Nanobody mutants against RNA polymerase subunit Rpo4

The target is DNA-directed RNA polymerase subunit Rpo4: MSGRKIDERPVSIPEVKDIMDNIKEQLEKIDAEEGMSHFQEITFSFVNKFVKMEARIAKKIIKFLMEKYTIEELYAINIVNINPQSVPEMRSILEKSFTGKAFSDQQLEIILEELEDIKTA

The starting nanobody and first reference, numbered sequentially along its chain: EVQLVESGGRLVRTGGSLRLSCAASGFTSSIQVMGWFRQAPGKEREVVAAINWNSGSTWHADFVKGRFTISRDNAKNTVYLQMNSLKPEDTAVYYCAAYGYDRGSWRTLKEYWGQGTQVTVSS

Backbone model:
């Protein structure tokens, strides 16, 4: 049976911010007055407004969730983009995950604590 | 494409054991997670166990804890479900499933499902 498409691959907002920061810096070295276009600046402002953590931390969290909890990359990326702070938020993100939909409230509390540990380390 | 073929389902007595196999073929390097699901008549499909394709880490649902074990044979691209201490409520069609990326387009996420294998546990 051929596979069923479920989504487009998501982007990690923290990693996009890191890329855009590097692009902005390089453009400003070349021409300070024309560093980014108007549309690039609107996009950059949007990403900065919604980013929830540093790219380094986001990468660690994604890897942690996928390896320890067997969570699919889509949902691990959604977790770093949303940065959930409660069990209900975690359940909403994980409702269609193979493994994540079966986690108990207690398991989700433990995961939330582990994510805070990664963010503060 | 990834193709999944389950085998091993049959009639067993309560307390018995059974091993299910799922052979994966095609572009298996695109797989991230594989799992076993089951669906009993009149019930929703539910996850039984899952394995991270690359790291080998495993997860098991609470209702099978201590009785079922998922494992992988890397050499054969095969995932197993060892089922022990079987109960009548374990009667279901068992499906193998995979989550991964389309090798031709790393921007596309796909689910793959086998056709299922029937497990029947008699009293």

All structures and binding outcomes here are computed predictions, not measurements.

1. Would Glu111Tyr hurt how this binder sticks to the target? Prediction: yes, it is expected to hurt. In CDR3, binder Glu111 makes a salt bridge and a backbone hydrogen bond with target Arg4 and rests against Ile6 and Phe98. Tyrosine lacks the charge for that bridge, a plausible cost, though the mutant cannot be placed reliably.

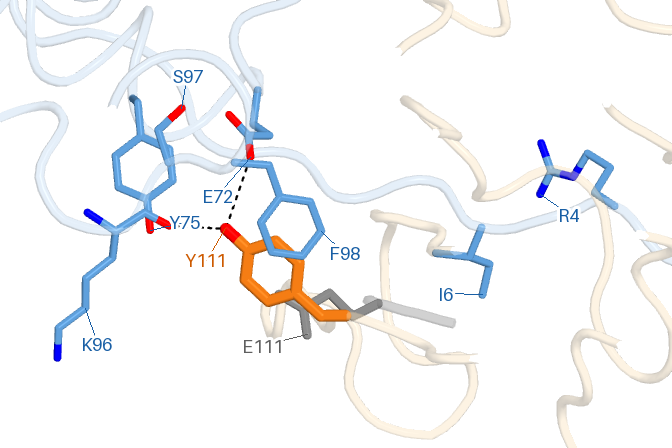
Glu111Tyr near target Arg4, Ile6 and Phe98, with the old side chain gray, the new one orange and target residues blue. Throughout, dashed lines are the polar contacts of just the one model drawn; the description keeps to bonds found in a majority of the models.

2. Is Leu109Ile + Glu111Tyr predicted to strengthen or weaken binding? Prediction: weaken it greatly. Binder Leu109 lies along target residues Ile6 to Arg9, pairing backbones with Ile6 and Asp7. Isoleucine branches closer to the backbone and might disturb this pairing while the salt bridge is also lost, but the mutant's pose is uncertain.

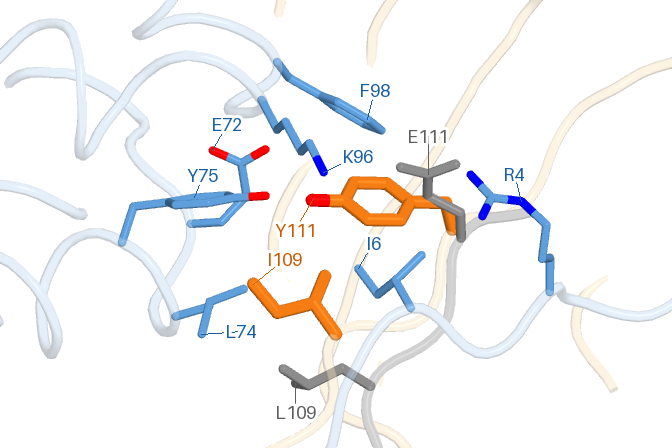
Leu109Ile + Glu111Tyr laid onto the reference pose, near target Arg4, Ile6 and Phe98.

3. Does Tyr101His rate as better, worse or a tie? Prediction: worse. In CDR3, binder Tyr101 leans on target Arg9 and hydrogen-bonds to Glu73. The shorter histidine may not reach both, although no dependable pose shows where it goes.

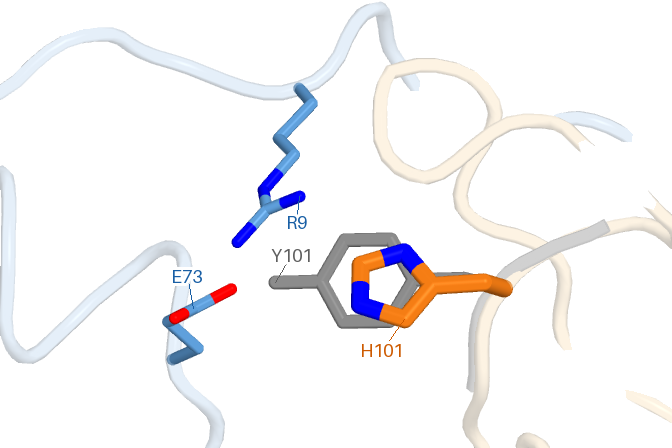
Tyr101His laid onto the reference pose, beside target Arg9 and Glu73.

4. What would you expect Val33Ile + Ser57Asn to do to binding strength? Prediction: probably nothing. In CDR1, isoleucine keeps valine's contact with target Thr70 and adds Glu72. In CDR2, asparagine bonds to the backbone of target Glu67, as serine does. Both largely repeat existing roles, and neither is kept.

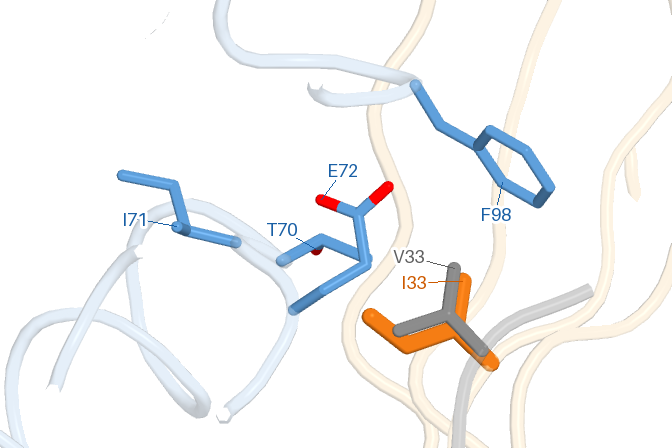
Val33Ile beside target Thr70, Glu72 and Phe98.

5. How would binding shift if the binder took on Thr58Pro? Prediction: it would probably strengthen. Either residue at this CDR2 position only grazes target Thr70, and binder Ser57 loses its bond to the target Glu67 backbone, so the contacts do not explain the gain. Proline may restrict the backbone to a useful shape. This mutant becomes the reference.

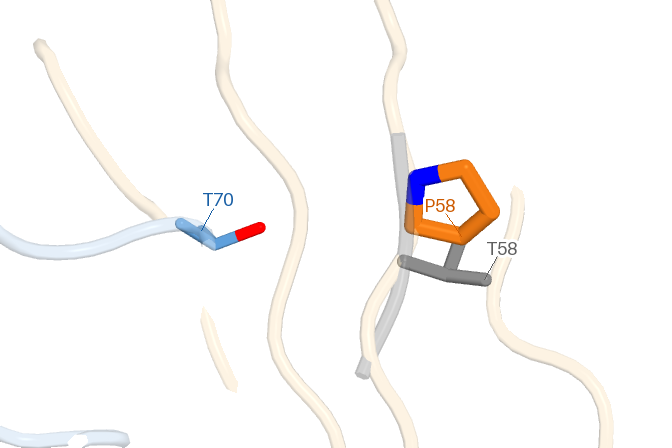
Thr58Pro beside target Thr70.

6. If Lys110Glu went into the binder, would the complex be more or less stable? Prediction: about equally stable. This CDR3 residue trades contact with target Gly3 and Arg4 for Arg4 and Lys5. A negative charge looks well suited to those basic neighbours, yet no salt bridge appears. The binder keeps Lys110.

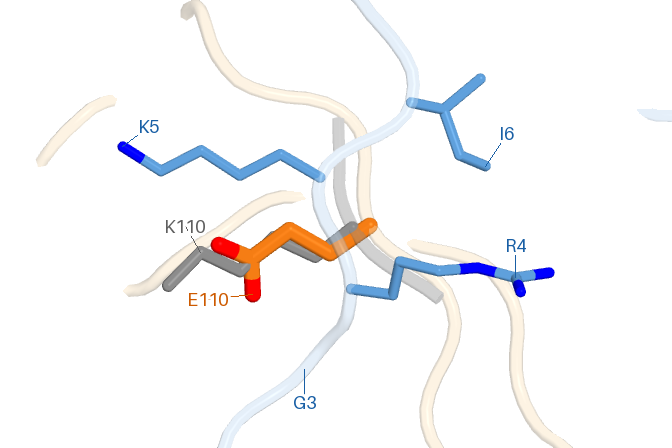
Lys110Glu near target Gly3, Arg4 and Lys5.

7. Would Tyr99Ser + Glu111Tyr hurt the binder's hold on the target? Prediction: no, it should actually help. Binder Tyr99 lies against target Ile6, Glu72 and Phe98, whereas the small serine hydrogen-bonds to Glu72. The pose shifts, and binder position 111 leaves target Arg4, its new ring meeting Phe98 while it bonds to the backbone of Lys96, Ser97 and Phe98. Binder Val33 and Ala50 also reach target Phe98, and contacts with target Arg9 are lost. Since Glu111Tyr alone hurts the starting design, serine may make room for this arrangement, but it is never tested alone. Both edits join the reference.

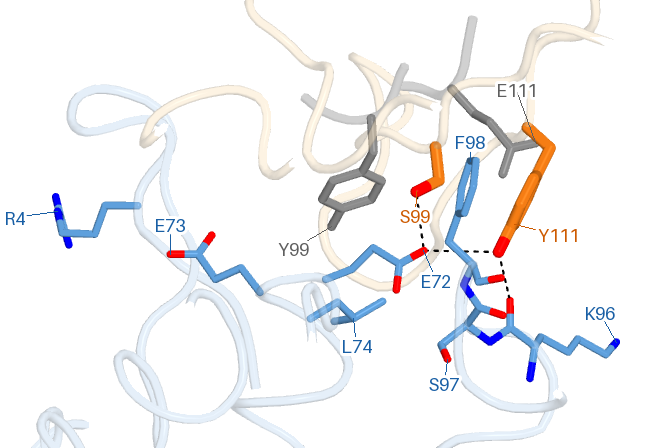
Tyr99Ser + Glu111Tyr among target Arg4, Glu72, Lys96, Ser97 and Phe98.

8. Is Leu109Ile predicted to strengthen or weaken binding? Prediction: strengthen it. In the shifted pose, binder Leu109 sits against target Glu72, Leu74 and Tyr75. Isoleucine keeps the same partners, so its shape may simply fit this partly hydrophobic patch better. In mutant 2, the same edit is made where leucine faces a different stretch of target, which suggests that context matters. Ile109 is carried forward.

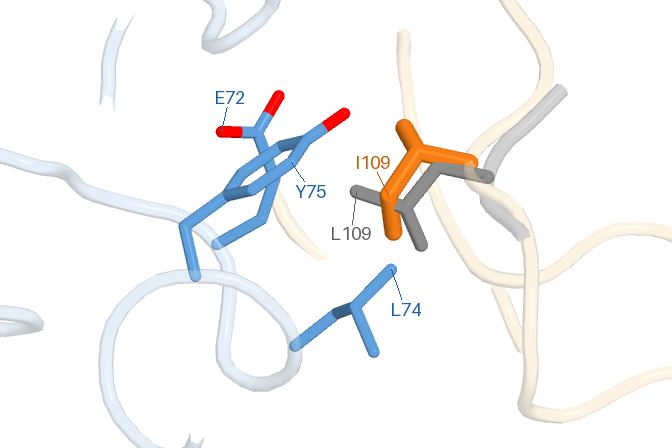
Leu109Ile against target Glu72, Leu74 and Tyr75.

9. Is Met34Asp better, worse or a tie? Prediction: worse. In CDR1, binder Met34 hardly reaches target Phe98, and aspartate makes no lasting contact. This position usually points into a nanobody's core, where a charge could unsettle the fold. That may be why binder Val47 and Ala50 lose touch with target Phe98.

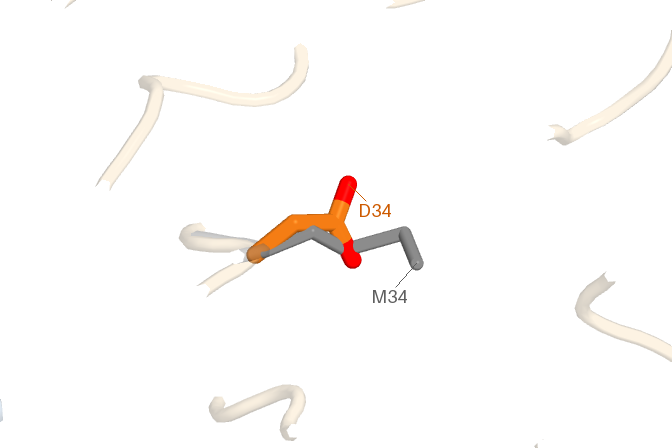
Met34Asp, with no target residue close enough to draw.

10. What, if anything, should Ala97Trp + Ile109Asn do to binding strength? Prediction: probably weaken it a great deal. Binder Ala97 touches target Phe98, where tryptophan may be too bulky. Polar asparagine could also be a poor replacement for isoleucine against target Leu74 and Tyr75. No reliable pose emerges, and the two effects cannot be separated.

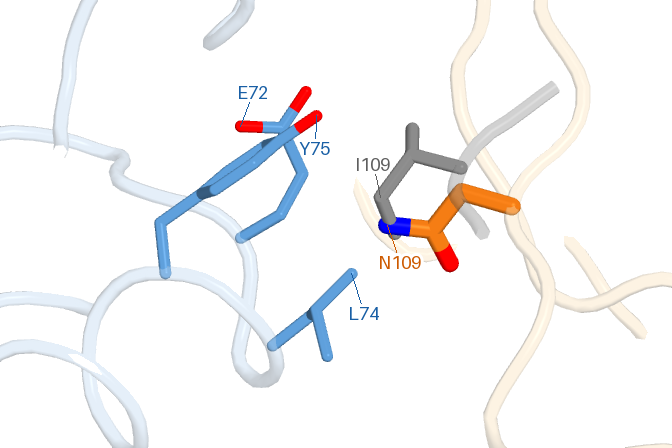
Ile109Asn laid onto the reference pose, near target Glu72, Leu74 and Tyr75.

11. How would binding shift with Ala50His + Pro58Gln? Prediction: it would likely weaken sharply. In CDR2, binder Ala50 contacts target Thr70 and Phe98. Histidine bonds to Thr70 and reaches target Thr99 but loses Phe98, as does binder Val47. Glutamine only skims target Lys68 and Thr70 and removes the helpful proline, so either edit could be costly.

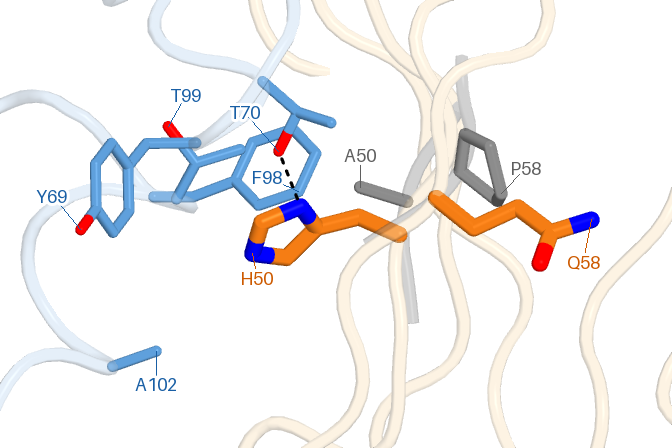
Ala50His + Pro58Gln near target Thr70, Phe98 and Thr99.

12. With Ser99Ala + Tyr101Phe, would the complex be more or less stable? Prediction: much less stable. Binder Ser99 hydrogen-bonds to target Glu72, and binder Tyr101 to target Glu73 and the Leu74 backbone. Each edit removes a hydroxyl, suggesting that this acidic patch needs hydrogen-bond donors. The mutant's pose is unresolved, as is each edit's share of the loss.

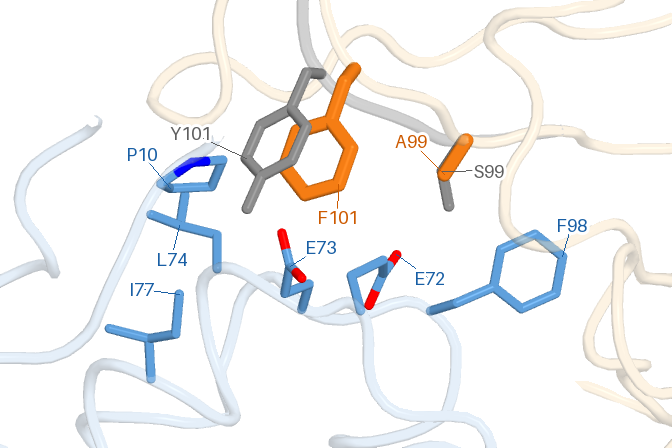
Ser99Ala + Tyr101Phe laid onto the reference pose, near target Glu72, Glu73 and Leu74.

13. Would Gly35Tyr + Tyr111Asp hurt binding? Prediction: yes, it is expected to hurt badly. Aspartate still touches target Phe98 but loses tyrosine's bonds to Glu72 and the Lys96 to Phe98 backbone. Binder Tyr35, replacing a glycine with little contact, bonds to target Glu72 and meets Phe98, while binder Val33, Val47 and Ala50 lose that ring. The new contacts apparently cannot make up for the old.

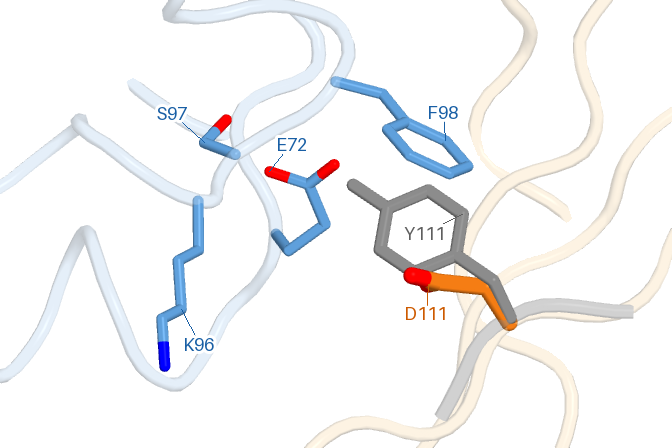
Tyr111Asp near target Glu72, Lys96, Ser97 and Phe98.

14. Is Ser99Val + Ile109Trp predicted to strengthen or weaken binding? Prediction: weaken it greatly. Valine's side chain cannot repeat serine's hydrogen bond to target Glu72, and tryptophan may overfill isoleucine's place against target Leu74 and Tyr75. Without a trustworthy pose, both reasons remain inferences.

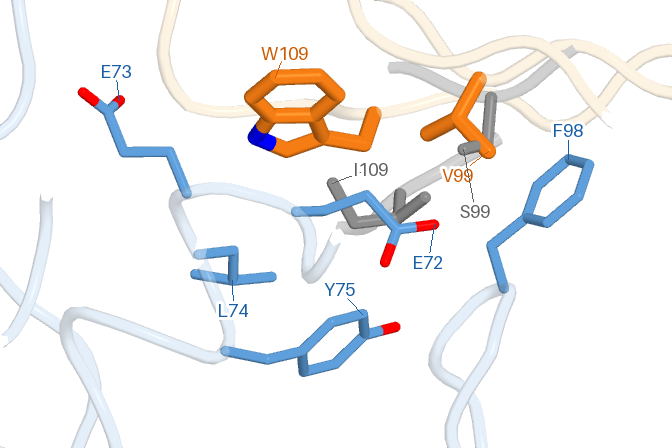
Ser99Val + Ile109Trp laid onto the reference pose, near target Glu72, Leu74 and Tyr75.

15. Would you tag Ala50Tyr as better, worse or a tie? Prediction: worse. Tyrosine keeps alanine's contacts with target Thr70 and Phe98 and adds Thr99. However, binder Val47 moves from target Phe98 to Ala102, and binder Ser55 and Ser57 lose target Glu67. As with histidine here, extra bulk seems to displace neighbouring contacts.

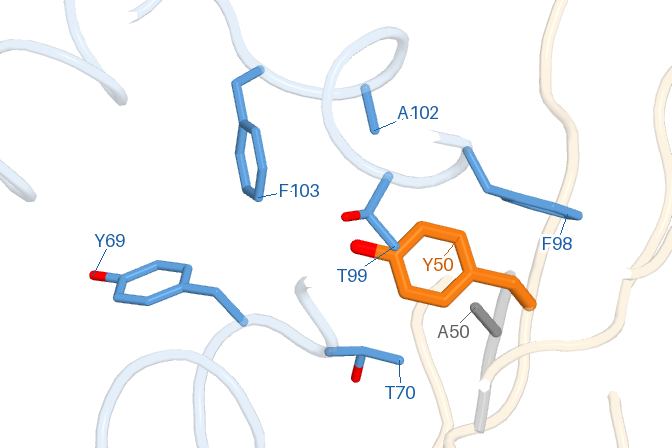
Ala50Tyr near target Thr70, Phe98, Thr99 and Ala102.

16. What would you expect Val33Ser + Ala98Tyr to do to binding? Prediction: probably weaken it severely. Binder Val33 nestles against target Thr70, Glu72 and Phe98, while serine merely brushes Thr70. Binder Ala98 scarcely meets the target, and tyrosine there finds no steady partner. Binder Ser99 also loses its bond to target Glu72, so lost packing, a distorted CDR3 or both may be responsible.

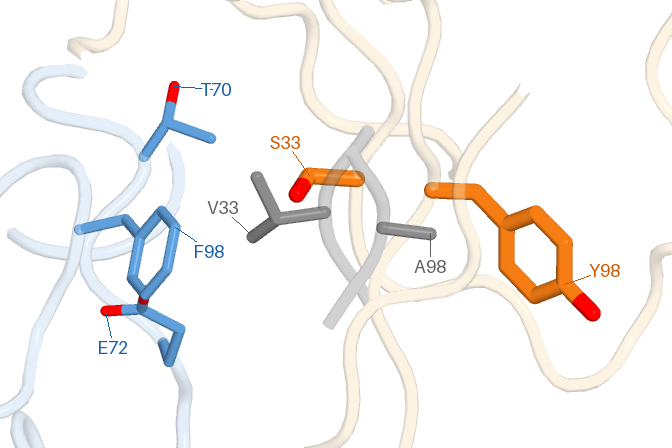
Val33Ser + Ala98Tyr near target Thr70, Glu72 and Phe98.

17. How would binding shift if the binder took on Trp106Asp? Prediction: it would probably not shift. In CDR3, binder Trp106 only grazes target Leu74, and aspartate is similarly marginal near target Glu8 and Pro10. A position this peripheral seems to tolerate very different chemistry. The reference stays as it is.

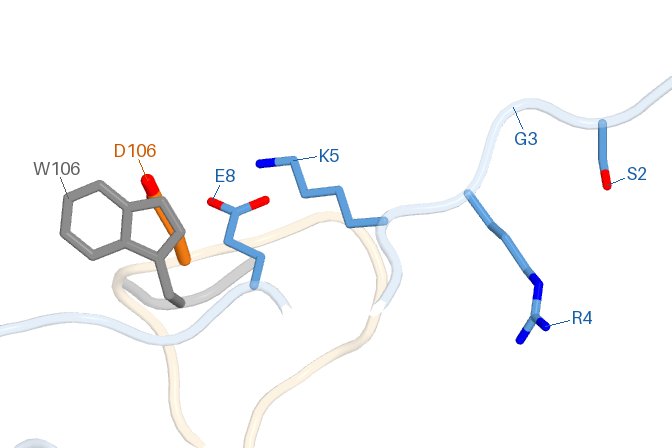
Trp106Asp with target Arg4, Lys5 and Glu8.

The best design is mutant 8, carrying Thr58Pro + Tyr99Ser + Leu109Ile + Glu111Tyr. It is predicted to bind far better than the start, and its interface is modelled with confidence.

Its sequence: EVQLVESGGRLVRTGGSLRLSCAASGFTSSIQVMGWFRQAPGKEREVVAAINWNSGSPWHADFVKGRFTISRDNAKNTVYLQMNSLKPEDTAVYYCAASGYDRGSWRTIKYYWGQGTQVTVSS

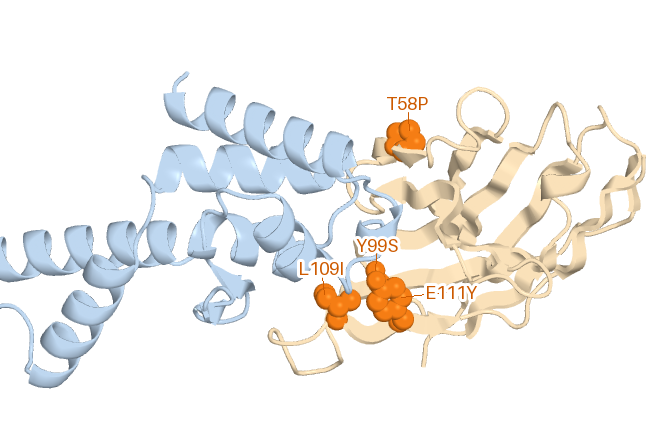
The whole final complex, with the target pale blue, the binder pale orange and side chains that differ from the start as orange spheres.

The predictions favor a binder that surrounds target Phe98 with nonpolar side chains: Val33, Phe37, Val47 and the small Ala50 and Ala97. Binder Tyr111 adds a ring and hydrogen bonds to that loop's backbone, though it appears in an improved design only alongside Ser99. Target Glu72 and Glu73 seem to want hydroxyl donors, supplied by binder Ser99, Tyr101 and Tyr111, while target Leu74 and Tyr75 suit isoleucine at binder position 109. In CDR2, proline is favored at 58, beside Trp59, which covers target Tyr69, Thr99, Ala102 and Phe103.

The predictions disfavor bulk at binder position 50 and aspartate at 34. Paired edits also caution, less specifically, against large aromatics at 35, 97, 98 or 109, polar replacements at 33 or 109, and removing the hydroxyls that face the target's acidic patch.